Mutating a nanobody against an aldehyde-activating protein

The target, an aldehyde-activating protein from Pseudomonadota (possibly a single domain of it): MRKGSCLCGGVAFELHGPLRPVLACHCHQCRKTSGHYWACTSVPKHKLVLTKQETLSWYTSSPSAQRGFCHRCGASLFWQWHDSDAISVAAGSLDDDSACEFDQHIFSATKGSYYSIPSNEAVRPPEQDIDASN

The starting nanobody: QVQLVESGGGLVQPGGRLRLSCAASGFTFSYAYMQWYRQSPGTERELVAAITSSGSRTDYGDSVKGRFTISRDNAKTTVYLEMNSLKPEDTATYYCSAWTIWDFYWGRGTQVTVSS

Predicted structure:
């Protein structure tokens, strides 16, 4: 079990189970909501337990997806495709990230121009990226 | 559409070996995080083994460490579970699962029975 929160503590949660390896998403929405690529892990929905949610808000970011954030401190915490049994969780919101292992970069066709992806990190070909919001 | 088809289950004596296979289609397998789960009647599915998209990292449930090995062949779009030193406690339905970018999927399962 791993604990996490937004910066102000108004959203707090536990992740119960194995964490999916971390993906770095460079899509436009992820960059707009986080200020850089958004690095996330994931668990099945029922393995996420909200222990505090007083400041949690959801933004419908597409017809099929929503993003959870703290409306007090602004932390971008969750992403969920409406028909999925999974939920994505900001890796940076975990209190202990020692179980997180980086996997790959996705949606790199829209990455910011001010940084490079290290050559030793895997990048999913942009033609293989499928936006779940479709 | 995503399909995960497990095979290789069966009846085996304690101390025996089995190799499970999971043939995958309907998604880009080489970028998927793959797992094996198992379930006995009346229990929740439990993680058995997991392997990253490149195969660079594997993880195992505590009860199977040192006995089971997960591997993958991206050219054949197949993930494997080598099961050695099988015990009656390993009796379960074994499920393959796949994480795509934002979602995950289950196979239908294959039965493993360890009994004398």
């Amino acid at each position: 079990m791993r604990k996490g929160s937004c910066l102000c503590g108004g959203v707090a949660f536990e992740l119960h189970g194995p964490l999916r390896p971390v993906l770095a998403c460079h899509c436009h929405q992820c960059r707009k909501t986080s200020g850089h690529y958004w690095a996330c892990t994931s668990v099945p929905k029922h393995k996420l337990v909200l222990t505090k949610q007083e400041t949690l808000s959801w933004y419908t970011s597409s017809p099929s997806a929503q993003r959870g954030f703290c409306h007090r401190c602004g932390a971008s915490l969750f992403w969920q495709w409406h028909d999925s049994d999974a939920i994505s969780v900001a890796a940076g919101s975990l209190d202990d990230d020692s179980a997180c292992e980086f996997d790959q970069h996705i949606f790199s066709a829209t990455k910011g121009s001010y940084y490079s992806i290290p050559s030793n990190e895997a990048v999913r070909p942009p033609e293989q990226d499928i936006d779940a919001s479709n | 559409q995503v399909q995960l088809v497990e095979s290789g289950g069966g009846l085996v004596q304690p101390g025996g070996r089995l190799r499970l296979s999971c043939a995958a289609s309907g998604f880009t397998f080489s970028y998927a995080y793959m797992q094996w789960y198992r379930q006995s009647p009346g229990t929740e599915r439990e993680l058995v083994a997991a392997i990253t998209s490149s195969g660079s990292r594997t993880d195992y449930g505590d009860s199977v460490k040192g006995r089971f090995t997960i591997s993958r062949d991206n050219a054949k779009t197949t993930v494997y579970l080598e099961m050695n030193s099988l015990k009656p406690e390993d009796t379960a339905t074994y499920y393959c699962s796949a994480w795509t970018i934002w979602d995950f999927y289950w196979g239908r399962g294959t039965q493993v029975t360890v009994s004398s």

Residues are numbered sequentially along each chain, not by an antibody convention. All structures, and every gain, loss or lack of change described here, are computational estimates rather than measurements.

In the starting model, the binder's CDR3 loop, from W99 to F104, lay across a site that included the target's R20, P44, W79, W81, S84, I106 and F107. CDR1 met target R20, P21, Q104, R124, P125 and Q128, while CDR2 reached the acidic E101 and D103. From the framework, binder E44 formed a salt bridge with target K47, and binder L47 rested against target P18. Each trial was built on the running best, initially this design, and compared with it.

Trial 1. Y31S, in CDR1, left the modelled interaction about as strong as before. The tyrosine had lain against target Q104, R124, P125 and Q128. Serine kept the backbone hydrogen bond to Q104 and the contact with R124, and added hydrogen bonds to R124 and Q128. These polar contacts may have compensated for the missing ring. The mutation was not kept.

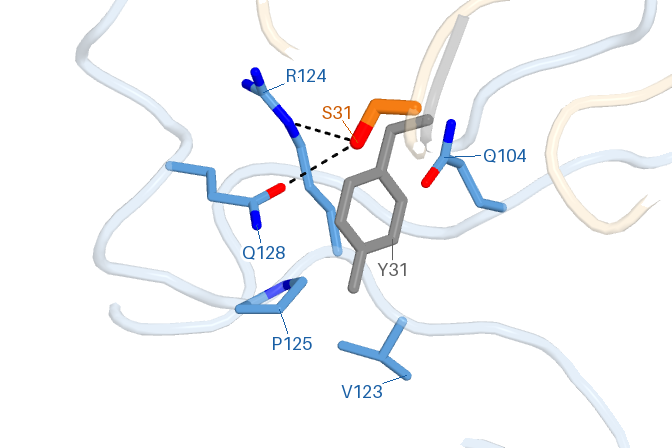
Y31S near target Q104, R124, P125 and Q128, with the old side chain gray, the new one orange and target residues blue. These views use one predicted model apiece and draw its polar contacts as dashes; the text follows the consensus of the predictions, so the two can differ.

Trial 2. I101Q, in CDR3, made the modelled interaction much weaker. The isoleucine had nestled against target I106 and R124, its backbone hydrogen-bonded to R20. The mutant could not be placed reliably, so its contacts are unknown. A polar amide may have been a poor substitute for hydrocarbon in this setting, and it was dropped.

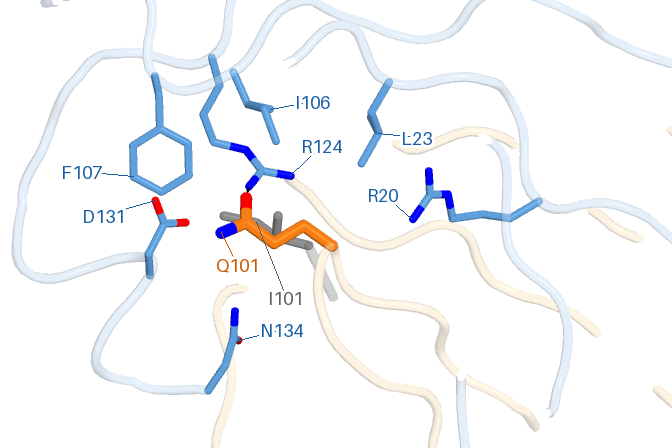
I101Q with target R20, L23, I106, F107 and R124.

Trial 3. With D103F, also in CDR3, the modelled interaction got weaker. Phenylalanine touched target W81 and S84 as the aspartate had, but lost the hydrogen bond to S84. Binder Y31 also lost its backbone bond to target Q104. The larger ring apparently did not repay these losses, and aspartate stayed.

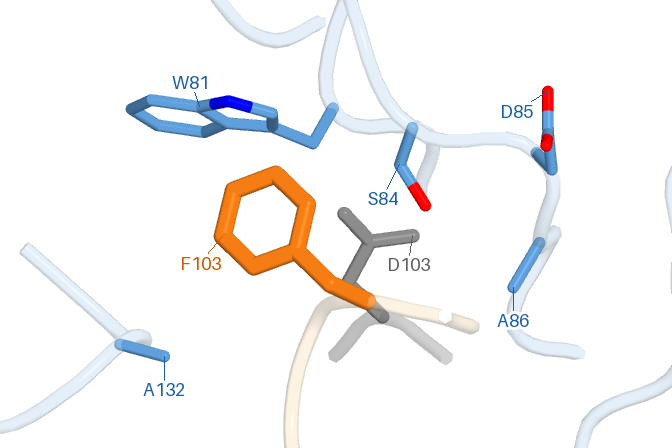
D103F beside target W81, S84 and D85.

Trial 4. S56E, in CDR2, had little effect on the modelled interaction. Neither serine nor glutamate made lasting contact with the target, which probably explains why the added charge mattered so little. The running best was unchanged.

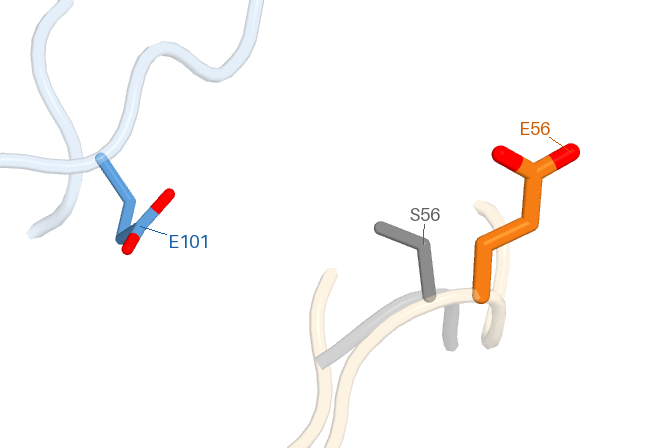
S56E and target E101.

Trial 5. The CDR3 pair W102F/D103T made the modelled interaction much stronger. Like the tryptophan, binder F102 lay against target W79 and F107 and bonded through its backbone to S84. It gave up A132 but gained W81 and D131, with a backbone hydrogen bond to the latter. Threonine preserved the aspartate's contacts, including the bond to S84.

The target's C-terminal tail also became more engaged: binder G26 formed a backbone-to-backbone bond with S133, F27 touched A132, and T100 hydrogen-bonded to D131. A smaller ring and one less negative charge may have let this acidic tail approach, though neither mutation can be credited alone. This design became the running best.

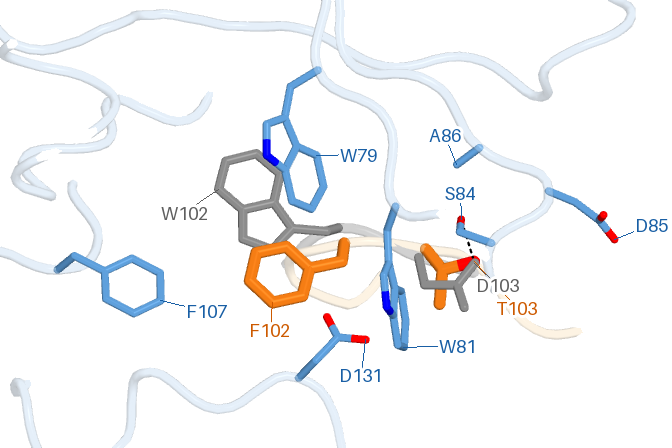
W102F/D103T among target W79, W81, S84, F107 and D131.

Trial 6. I101Q, made on the new running best, weakened the modelled interaction greatly. The isoleucine had contacted target F107, R124, D129 and I130, with backbone bonds to R20 and D131. Glutamine touched only I106 and F107, and binder G26 and F27 let go of the tail. Here glutamine seemed to supply no bonds in exchange for those lost, and it was rejected.

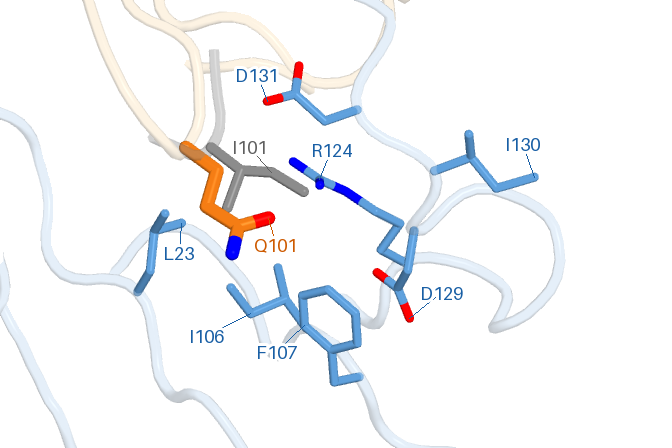
I101Q with target I106, F107, R124, D129, I130 and D131.

Trial 7. R57Y/T103L, spanning CDR2 and CDR3, gave a weaker modelled interaction. Tyrosine stayed against target E101 but could not form the arginine's salt bridge. Leucine lost the threonine's hydrogen bond to target S84, although it gained contact and a backbone bond with D131. Binder G26 and F27 again lost the tail. This trial alone could not apportion the cost, and the pair was discarded.

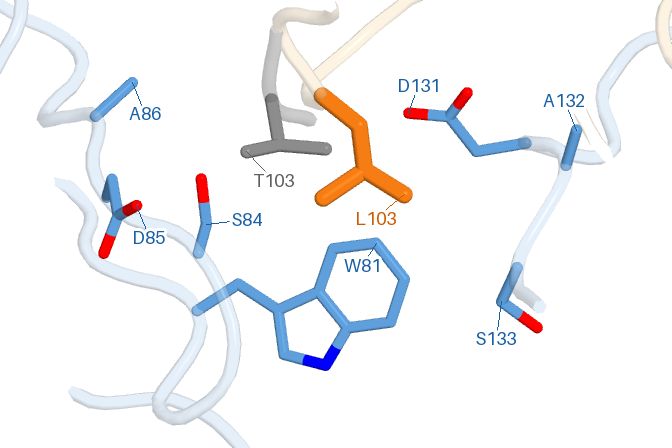
T103L near target W81, S84 and D131.

Trial 8. The modelled interaction weakened with Y31L. Leucine retained the backbone bonds to target Q104 and R124 but no longer reached P125, and binder T28 lost its hydrogen bond to Q128. Leucine offers neither tyrosine's flat ring nor serine's hydroxyl, which may explain its poorer showing on this largely polar patch. Tyrosine stayed.

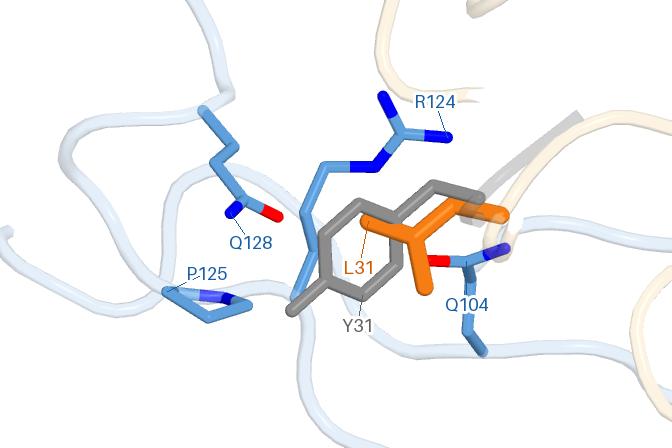
Y31L against target Q104, R124, P125 and Q128.

Trial 9. Y105R, at the end of CDR3, also made the modelled interaction weaker. The tyrosine had only grazed target D131 and A132, whereas arginine touched and hydrogen-bonded to the terminal N134. Meanwhile, binder G26 and F27 lost S133 and A132. The new bond may have come at the price of a better arrangement of the tail, and the mutation was dropped.

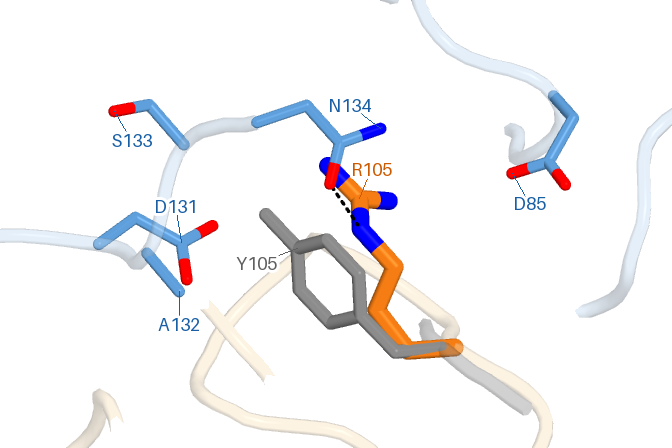
Y105R near target D131, A132, S133 and N134.

Trial 10. T52M, in CDR2, made the modelled interaction stronger. Threonine had made no persistent contact, while methionine reached target P21 and D103. Its long, flexible, nonpolar side chain probably covered unused surface, outweighing a lost contact between binder T103 and target W81. M52 joined the running best.

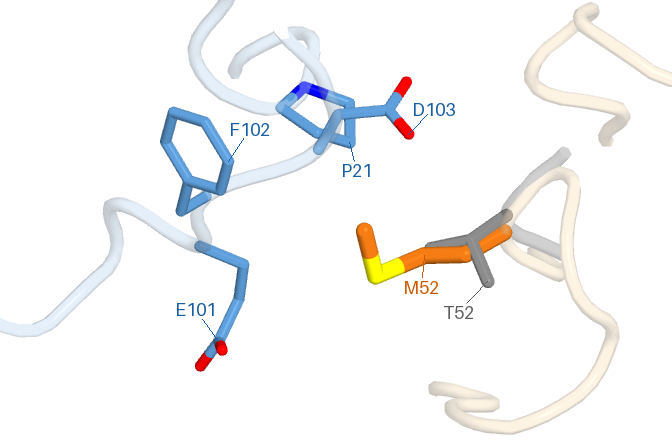
T52M beside target P21, E101 and D103.

Trial 11. I101Q, now in the presence of M52, left the modelled interaction essentially unchanged. Glutamine gave up target F107, D129 and the backbone bond to D131, but lay against I106, R124 and I130. It hydrogen-bonded to R124 and the backbone of I130, while its own backbone bonded to R20. Finding polar partners may have made the amide tolerable, although the contacts do not show why this happened only with M52. Isoleucine was retained.

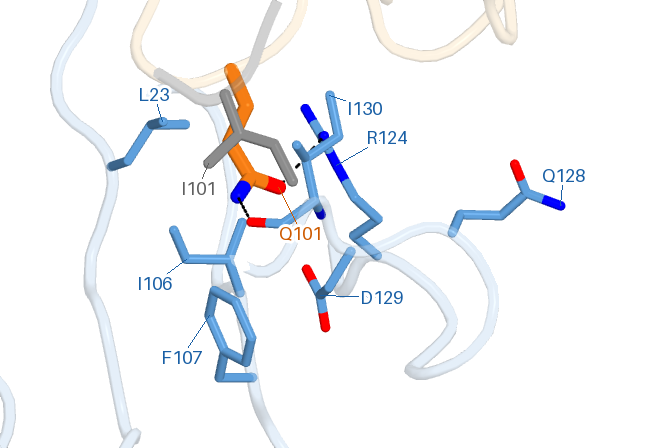
I101Q with target I106, F107, R124, D129 and I130.

Trial 12. G26H, in CDR1, made no appreciable difference to the modelled interaction. The bond to target S133 ran from backbone to backbone, so histidine could form it just as glycine had. The new side chain added no contact and was not adopted.

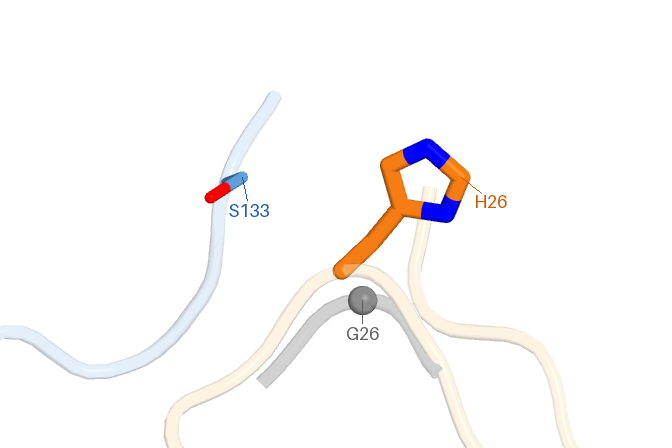
G26H next to target S133.

Trial 13. After Y33T, in CDR1, the modelled interaction was weaker. The tyrosine had covered target R20 and P21, whereas threonine reached only P21. An aromatic ring can lie along an arginine side chain, and threonine was probably too short to replace it. The running best kept Y33.

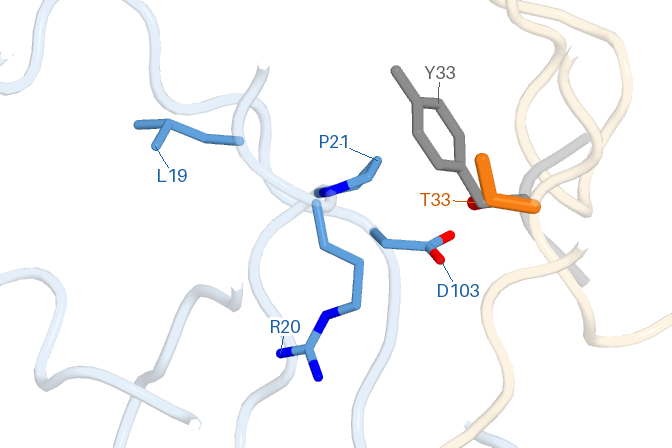
Y33T facing target R20 and P21.

Trial 14. R57Y on its own strengthened the modelled interaction. Tyrosine remained against target E101, and the salt bridge disappeared with nothing visible in its place, so the contacts do not explain the gain. The result suggests that T103L was the liability in trial 7, although that design also lacked M52. Y57 was carried forward.

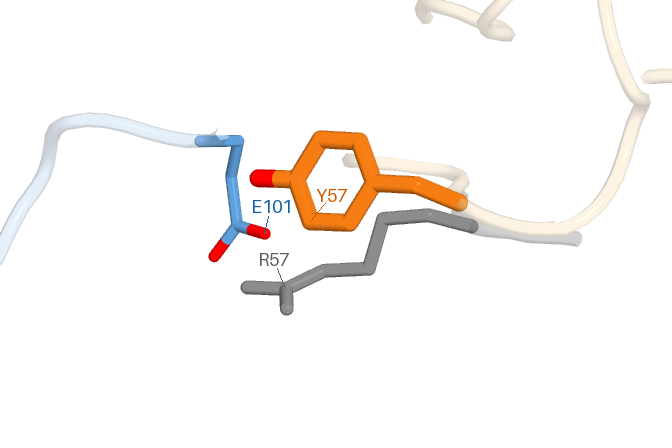
R57Y alongside target E101.

Trial 15. Y31E left the modelled interaction far weaker. Glutamate touched only target R124, forming no salt bridge with it, and lost P125, Q128 and the backbone bonds to Q104 and R124. Binder T28 and T100 also lost their hydrogen bonds to target Q128 and D131. A charged group seemed to unsettle this whole patch, and the mutation was rejected.

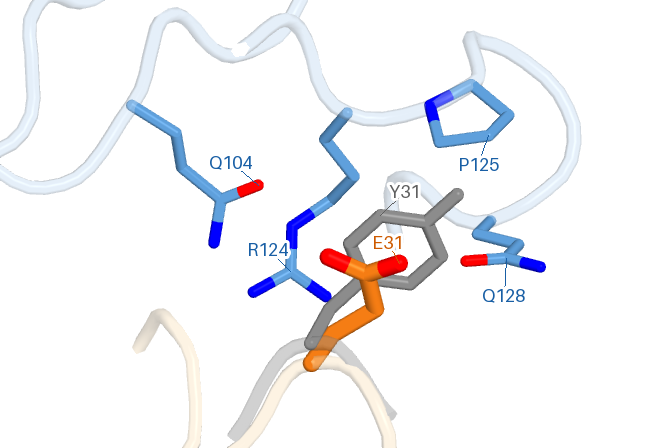
Y31E near target Q104, R124, P125 and Q128.

Trial 16. With Y57L/I101H, the modelled interaction became much weaker. Leucine scarcely reached target E101, which the tyrosine had lain against. Histidine gained a hydrogen bond to target R124 and a backbone bond to R20, but lost F107, D129, I130 and the backbone bond to D131. Binder T100 and F102 lost their bonds to D131 too. Either mutation could have been responsible, and neither was kept.

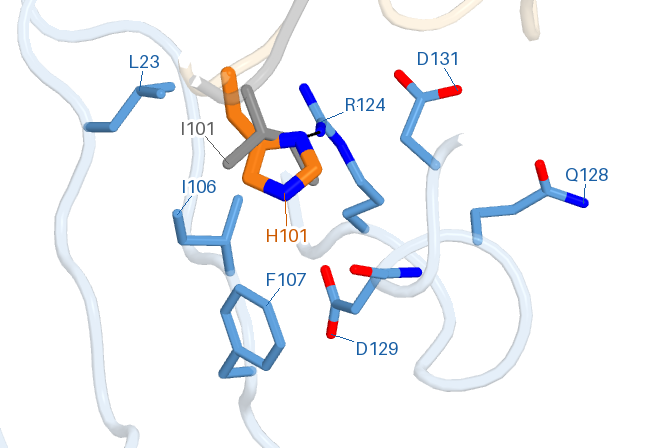
I101H among target I106, F107, R124, D129 and D131.

Trial 17. Y31K sharply weakened the modelled interaction. No dependable arrangement emerged to compare with the tyrosine's contacts at target Q104, R124, P125 and Q128. Repulsion from R124 is conceivable, but glutamate had also fared badly, suggesting that neither charge suited this position. Y31 remained.

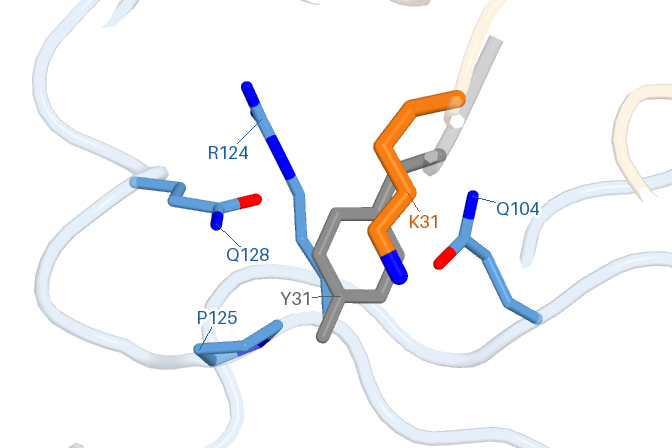
Y31K with target Q104, R124, P125 and Q128.

Trial 18. I101L kept the modelled interaction at about the same strength. Leucine preserved the contacts with target F107, D129 and I130 and the backbone bond to D131, and traded R124 for I106 and D131. A hydrocarbon of equal size apparently served equally well. The running best stood.

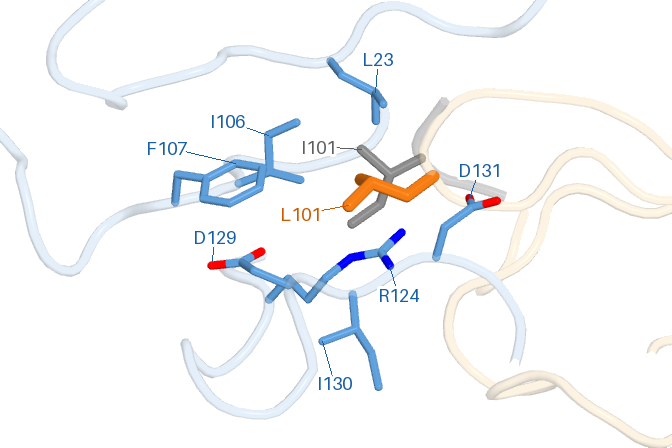
I101L among target I106, F107, D129, I130 and D131.

The best design overall came from trial 14 and carried T52M/R57Y/W102F/D103T. Its interface was predicted with confidence, and its modelled interaction was much stronger than that of the starting nanobody.

The final sequence: QVQLVESGGGLVQPGGRLRLSCAASGFTFSYAYMQWYRQSPGTERELVAAIMSSGSYTDYGDSVKGRFTISRDNAKTTVYLEMNSLKPEDTATYYCSAWTIFTFYWGRGTQVTVSS

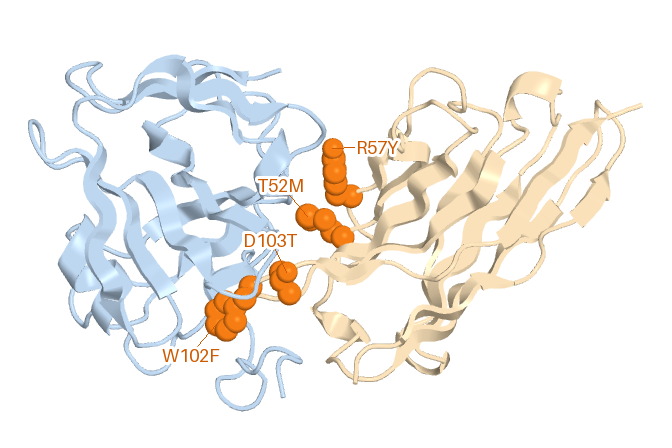
The whole final complex, with the target pale blue, the binder pale orange and the side chains that differ from the start as orange spheres.

The predictions favor a binder whose CDR3 joins the target's aromatic patch, W79, W81 and F107, to its tail around D131. Binder F102 and T103 did this best as a pair, helped by T100. At binder position 103, a small side chain able to hydrogen-bond to target S84 was preferred, and designs with phenylalanine or leucine there fared worse. Position 101 suited isoleucine or leucine, while glutamine was tolerated in only one background. Binder W99 and F104, and the framework's E44 and L47, also contacted the target but were never varied.

Around this core, the predictions favor tyrosine at binder position 33 over target R20 and P21, methionine at 52 reaching P21 and D103, and tyrosine at 57 against E101. Position 31 called for an uncharged residue that kept the backbone bond to target Q104: tyrosine, or serine in the starting design. The changes to avoid were leucine or either charge at 31, shortening Y33 to threonine, and arginine at 105. The substitutions tried at 26 and 56, whose side chains made no contact, brought no predicted benefit.